Substitutions in a minibinder against an NHL repeat protein

The target is an NHL repeat containing protein from Adineta steineri.

Target sequence: MNSTTGTNGQIVAGGAGAGNTNTQLNLPWGISYLPTLSSYLYITNAAGHSVMRWIPGASSGQFIAGTPGTSGSNATSLSSPAGIRVDRFLNMFIVDYGNHRVQMFCYNNTTATTIAGTGTAGNSATQLNNPKGIAFDSSMNLYVSDTVNRRIQKFVKL

Starting binder: MKPIMRIYIREDGGEPYADVELDPDAPVEEELSEEVEEILRELLADLGMPLSKVPLRFRKEAA

Folding the sequences together gives this model.
């Protein structure tokens, strides 16, 4: 769960009520911000089934993945995306919670590659079940909180 | 990517431990690096689990 609370907090993204327009967020679950690499916040809208990037303080953001307001399970759509990481090349790694998979979007590409999970919920070694969190170690091994299975999975590059 | 390890938090007599299930070709580790421990603490919070250092118990999948 993201938190923006503070004694004198400022709105850095959203602020036009919940919804699926480019001035709104819709139940954001994940955020990634690497100011040494990009001026953008990267935000997953779980209820909006989309990913946005947003310059902090701007009146609007840009949809960069998924179909705002519409869930789906193909390579260009998402279902309740949750955790997000962005690497030094600005590739996005999105936990596609409702599709039981982790999707990688290369920079400026709206078609993802599935890098973990099969898209079908399950508890085998190759499956995930409503995964939420994501992290990489310095060797670029992937760790996913595989929530319904009550485990953390580690994946290595092939 | 290839799955190689699954980590469960379990209890034995009320004492928590990390039950580390390894694929057959995975290396066996008796200790996690500090980097990996920080990652696990972050991700265990997603699971609603305590953020404490726990002993590791490793086992391999049957070949």
């Amino acid at each position: 769960m993201n938190s923006t609370t503070g004694t004198n907090g400022q709105i850095v993204a959203g602020g036009a009520g919940a919804g699926n327009t480019n001035t709104q967020l819709n139940l954001p679950w994940g955020i990634s911000y690497l100011p040494t690499l990009s001026s953008y916040l990267y935000i997953t809208n779980a209820a909006g089934h989309s990913v946005m990037r947003w310059i902090p303080g701007a009146s609007s953001g840009q949809f960069i993945a998924g179909t705002p307001g519409t869930s789906g399970s193909n390579a260009t759509s998402l279902s309740s995306p949750a955790g997000i990481r962005v690497d030094r090349f600005l590739n996005m790694f999105i936990v596609d919670y409702g599709n039981h998979r982790v999707q990688m979007f290369c920079y400026n590409n709206t078609t993802a590659t599935t890098i973990a999970g099969t898209g079908t919920a399950g508890n085998s070694a190759t499956q995930l079940n409503n995964p939420k969190g994501i992290a990489f170690d310095s060797s670029m091994n992937l760790y996913v909180s595989d929530t319904v299975n009550r485990r953390i999975q580690k994946f290595v590059k092939l | 990517m290839k799955p190689i390890m699954r980590i469960y938090i379990r209890e034995d007599g009320g004492e928590p431990y990390a039950d580390v299930e390894l694929d057959p070709d995975a290396p066996v580790e008796e200790e996690l690096s500090e980097e990996v421990e920080e990652i696990l603490r972050e991700l265990l919070a997603d699971l609603g689990m305590p953020l404490s250092k726990v002993p590791l118990r490793f086992r391999k999948e049957a070949a």

All structures, and all calls of stronger, weaker or unchanged binding, are computed rather than measured.

Round 1 applies I4V+R6Q to the starting binder, the first reference, and computed binding goes down. On the binder's first strand, valine keeps isoleucine's backbone hydrogen bond to target K154 and its packing against K154 and V156. Glutamine removes a positive charge beside target R151 and hydrogen-bonds to Q153, but gives up arginine's contact with A125 and R151. Lost packing may outweigh the relief of repulsion, and the starting binder stays the reference.

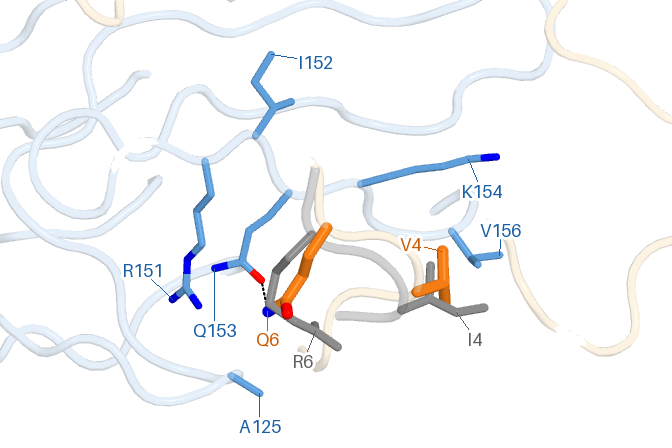
I4V+R6Q near target A125, R151, Q153, K154 and V156, with old side chains gray, new ones orange and target residues blue. These views use one predicted model apiece and draw its polar contacts as dashes; some don't hold up in repeat predictions, and the text doesn't count them.

Round 2, P3A+E35D+L40E+D46E, ranks far worse. The variant cannot be placed reliably, so only the old contacts offer clues. Binder L40 lies against target I152, where a carboxylate would plausibly be costly. The hydrogen bonds from binder E35 to target S138, and from binder D46 to target G133 and S145, may also suffer.

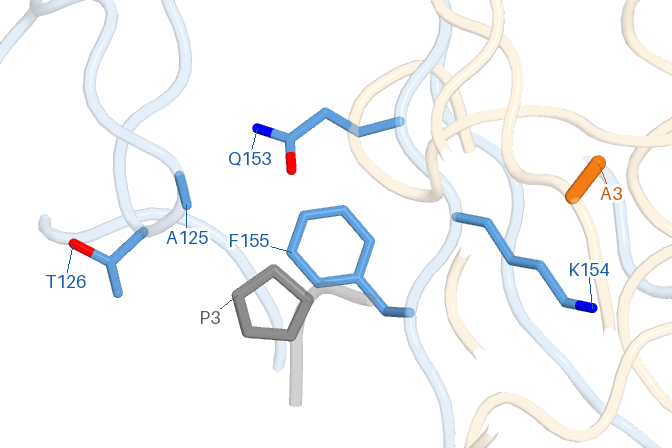
P3A, overlaid on the reference pose, near target A125, T126 and F155.

Round 3 tries K2M+M5K+L44H+D46E, and predicted binding is much weaker. Again no dependable complex emerges. M5K would put a positive charge beside target K154, and L44H a polar ring against target I152. Either could hurt, but the four effects cannot be separated.

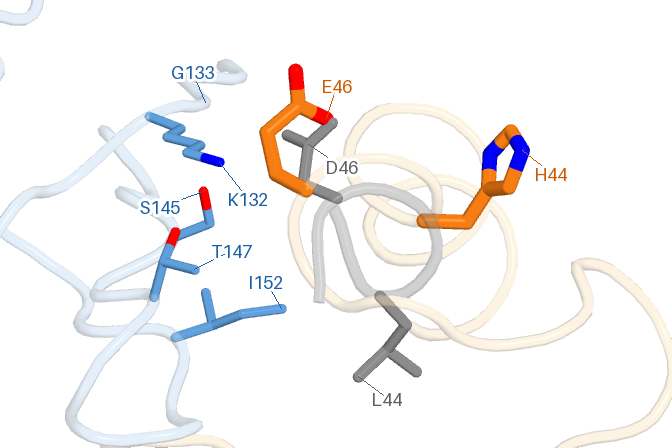
D46E and L44H with target K132, G133, S145 and I152.

Round 4 brings R6Q+E38R+L40V+L47F, and the modelled interface improves. On the binder's first helix, F47 retains leucine's contacts with target S145, T147 and R151 and adds R150 and I152, suggesting that the ring fills this patch more fully. Binder Q6 hydrogen-bonds to target R151 and Q153 without arginine's like charge. Binder V40 still meets target I152, while position 38 has no lasting contact before or after. No substitution can claim the gain alone, and all four enter the new reference.

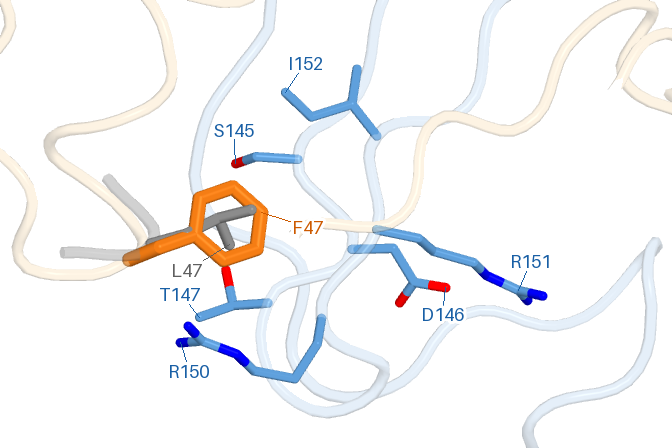
L47F among target S145, T147, R150, R151 and I152.

In round 5, P3W+Y8Q sends computed binding sharply down. Tryptophan gains a hydrogen bond to target Q153 but loses proline's contact with A125. Glutamine trades tyrosine's packing against target R151 for hydrogen bonds to the backbone of N149 and R150. The added bonds apparently do not compensate, perhaps because they only replace bonds to water.

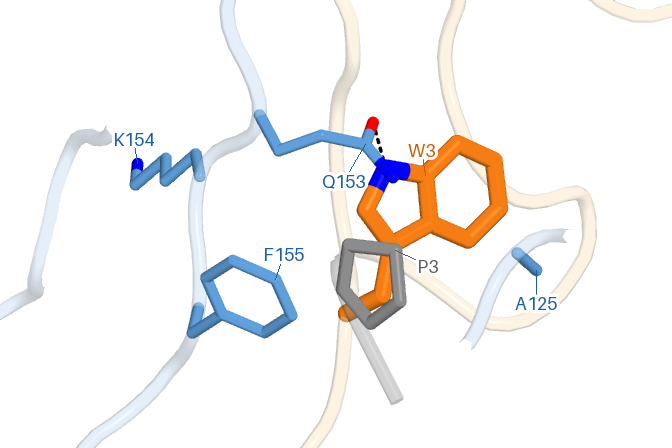
P3W beside target A125, Q153 and F155.

Round 6, P3I+V36M+I39R+F47L, is expected to hurt badly, and leaves the binding geometry uncertain. I39R puts a long, charged side chain where isoleucine rests on target Y143 and D137, and F47L removes the ring added in round 4. Disturbed helix packing is a likely contributor, despite the chance of a salt bridge to target D137.

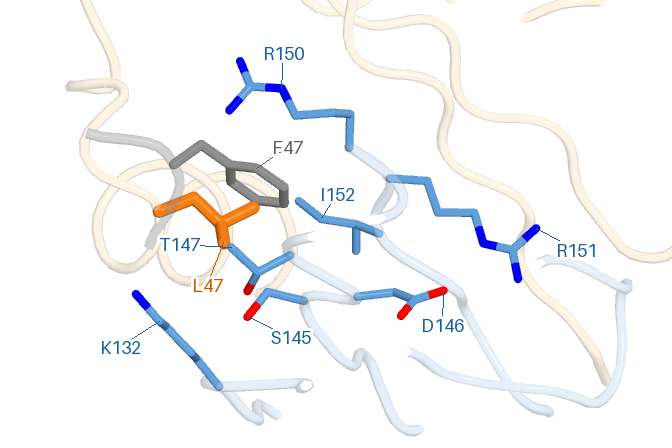
F47L, overlaid on the reference pose, near target S145, T147, R150 and I152.

Round 7 tests M5E+I7T+E35Q+F47D, which ranks far worse. There is no trustworthy placement to inspect. In the reference, binder I7 and F47 both touch target I152, one from the strand and one from the helix. Smaller polar or charged replacements would probably weaken this hydrophobic cluster from both sides.

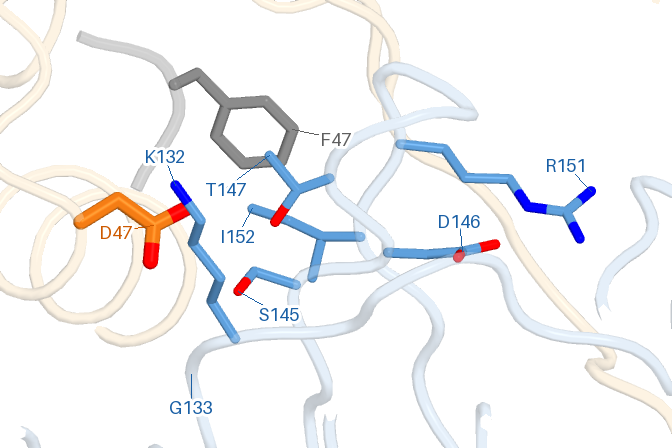
F47D, overlaid on the reference pose, near target S145, D146, R151 and I152.

With M5I+F47Y in round 8, the modelled interface deteriorates greatly. Isoleucine preserves methionine's backbone bond and packing with target K154. Tyrosine, however, leaves phenylalanine's whole patch and lies against target K132 and G133, while binder D46 loses its packing with target K132 and S145. The original site may have no room or partner for the extra hydroxyl, though M5I could also contribute.

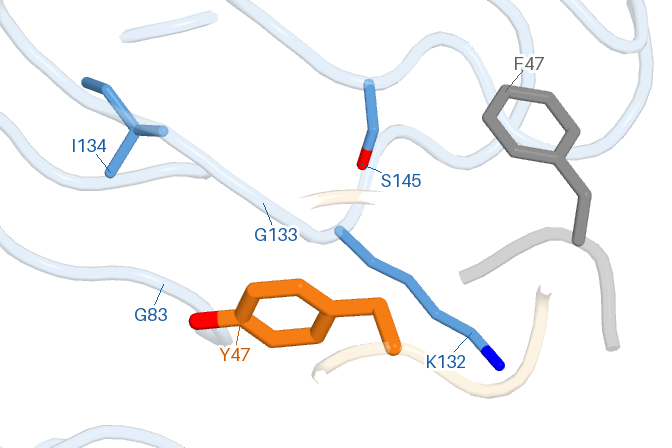
F47Y near target K132, G133 and S145, with the reference binder overlaid on the new pose.

Round 9 makes I4R+I9L+E42D+M49A, and predicted binding is far weaker. Arginine keeps the backbone bond to target K154 but stops packing against it, possibly because both are positive. Binder D42 and A49 lose their predecessors' faint contacts with target R85 and R150, respectively. New packing between binder L9 and target R150 does not rescue the set.

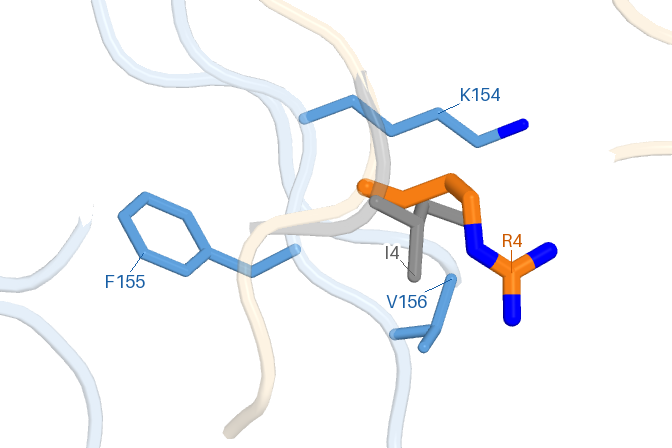
I4R beside target K154, F155 and V156.

Round 10, Y8W+D46E, leaves computed binding essentially unchanged. Tryptophan rests on target R151 as tyrosine does. Glutamate loses all of aspartate's contacts, including the hydrogen bonds to target G133 and S145, and binder F47 loses part of its patch. Gains elsewhere, such as binder L43 against target I134 and binder L44 against target I152, may compensate. Aspartate 46 thus seems replaceable in this setting, but the round 4 design remains the reference.

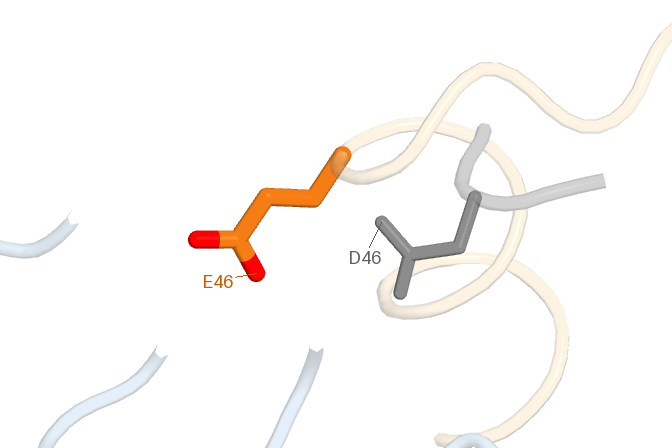
D46E, with the reference binder overlaid on the new pose and no target residue near enough to draw.

Round 11 combines K2Y+E30D+L43M+F47L and ranks much worse. Binder Y2 settles against target A125 and T126, and methionine touches more of the target than L43 does, including Y143 and V144. Against that, E30D breaks a salt bridge to target K154, F47L gives up target S145 and R150, and binder D46 loses its bond to target G133. Wider contact at one position evidently does not ensure a better overall fit.

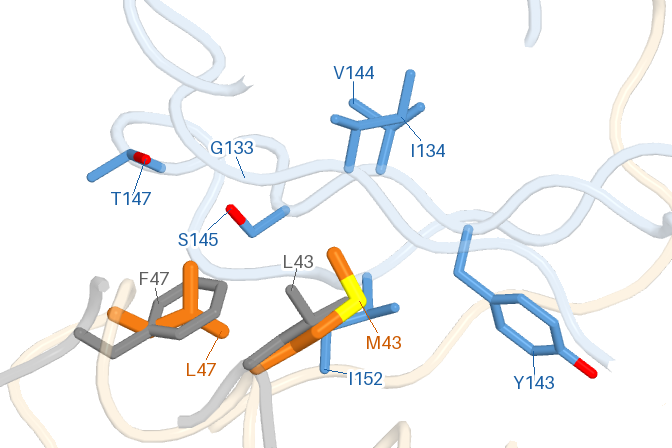
L43M and F47L with target G133, Y143, S145, T147 and I152.

Round 12 introduces D12R+E29D, and computed binding goes up. Neither position steadily touches the target before or after, so direct contacts do not explain the result. Elsewhere, binder M1, E42 and L43 gain contacts with target I115, A135 and I134, respectively, while binder Q6, E30 and V36 lose theirs with target R151, K154 and Y143. Both substitutions are carried into the reference.

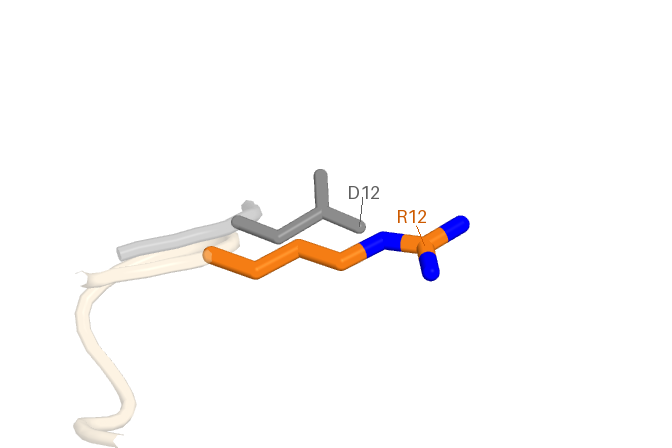
D12R, with no target residue close enough to show.

In round 13, P3A+L51P makes predicted binding stronger. Alanine keeps proline's packing against target Q153 and F155 and forms a backbone hydrogen bond with target A125. Unlike proline, it has a backbone NH to donate, and its small size may allow the close approach. Binder K2 also comes to rest on target A125 and T126. Position 51 makes no lasting contact either way, but an indirect effect remains possible. This variant becomes the reference.

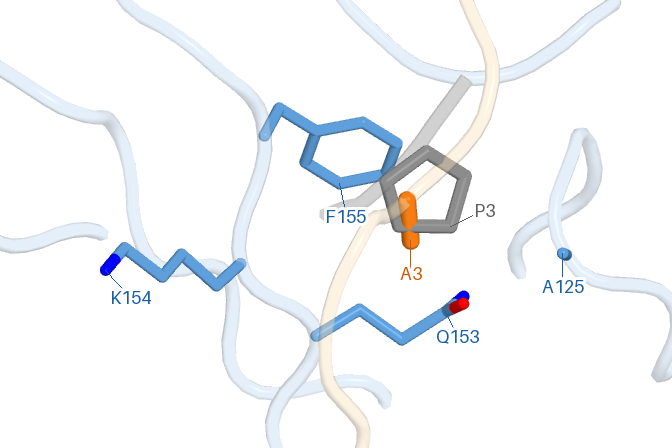
P3A beside target A125, Q153 and F155.

Round 14, M5Q+I39L, is expected to hurt considerably. Glutamine only grazes target K154, losing the backbone bond that methionine makes there. Leucine keeps isoleucine's contact with target Y143 but not with A135, so side-chain branching may matter. Binder M1 and K2 also lose packing, which suggests a loosened N terminus.

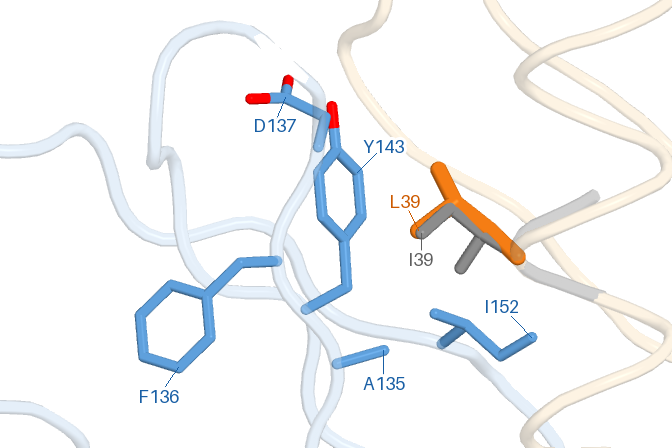
I39L with target A135, D137 and Y143.

Round 15 tries K2Y+D46G, and the modelled interface deteriorates sharply. Binder residue 2 leaves target A125 and T126 to hydrogen-bond with S139. Since tyrosine occupies the original site in round 11, this move seems to depend on context. Glycine loses aspartate's bonds to target G133 and S145 and merely brushes K132. Glutamate loses those bonds too in round 10, so glycine's tendency to destabilize helices may be part of the difference.

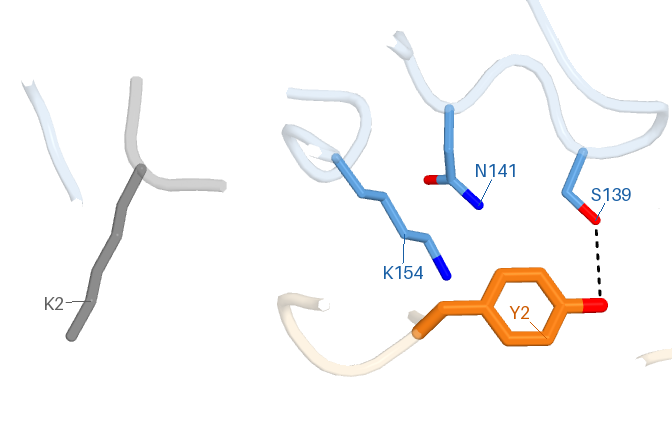
K2Y near target S139, N141 and K154, with the reference binder overlaid on the new pose.

Round 16 makes M5E+E35D+L43D+F47I, and computed binding goes far down. No reliable bound arrangement is found. In the reference, binder L43 nestles among target G133, I134, A135, Y143, S145 and I152, a largely nonpolar site where burying aspartate should be costly. F47I removes the neighboring ring as well, and the blame cannot be apportioned.

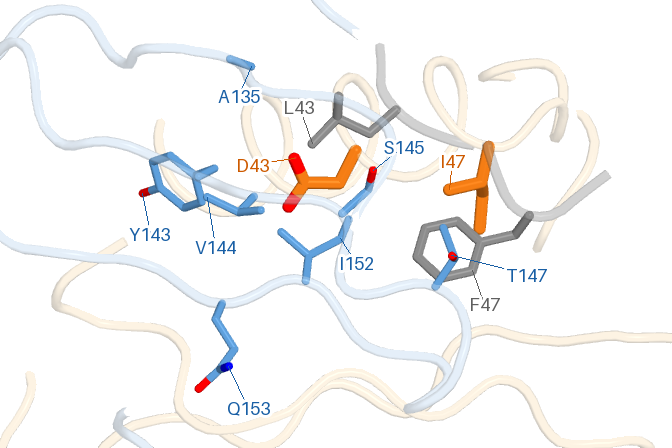
F47I and L43D, overlaid on the reference pose, near target A135, Y143, S145 and I152.

The best design is the round 13 reference. It carries P3A+R6Q+D12R+E29D+E38R+L40V+L47F+L51P and ranks far better than the start, with a confidently predicted interface.

Final binder: MKAIMQIYIRERGGEPYADVELDPDAPVDEELSEEVERIVRELLADFGMPPSKVPLRFRKEAA

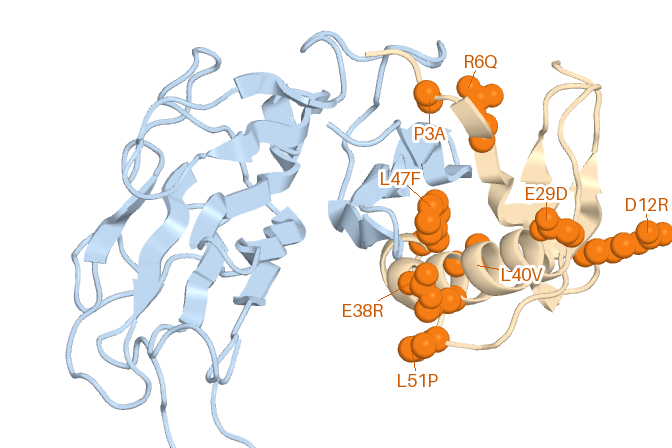
The final complex, with the target pale blue, the binder pale orange and side chains that differ from the start as orange spheres.

Against this target, the predictions favor a paired strand backed by a closely fitting helix. Binder I4, M5, I7 and I9 make backbone hydrogen bonds along target K154, I152 and R150, and the best design keeps all four hydrophobic. It also has a small alanine at position 3 bonding to target A125, a neutral glutamine at 6 bonding to target Q153, and an aromatic ring at 8 against target R151.

On the helix, the predictions favor isoleucine at 39 against target A135 and Y143, leucine at 43 in the nonpolar site beside it, and phenylalanine at 47 across target S145, T147 and R150 to I152. Acids suit the margin, where binder E42 pairs with target R85 and binder D46 bonds to target G133 and S145.

The predictions disfavor variants with charge at binder positions 4, 5, 39, 40, 43 or 47, bulk at 3, glycine at 46, or any tested replacement for F47. Because substitutions always come in groups, these preferences for single positions remain inferences.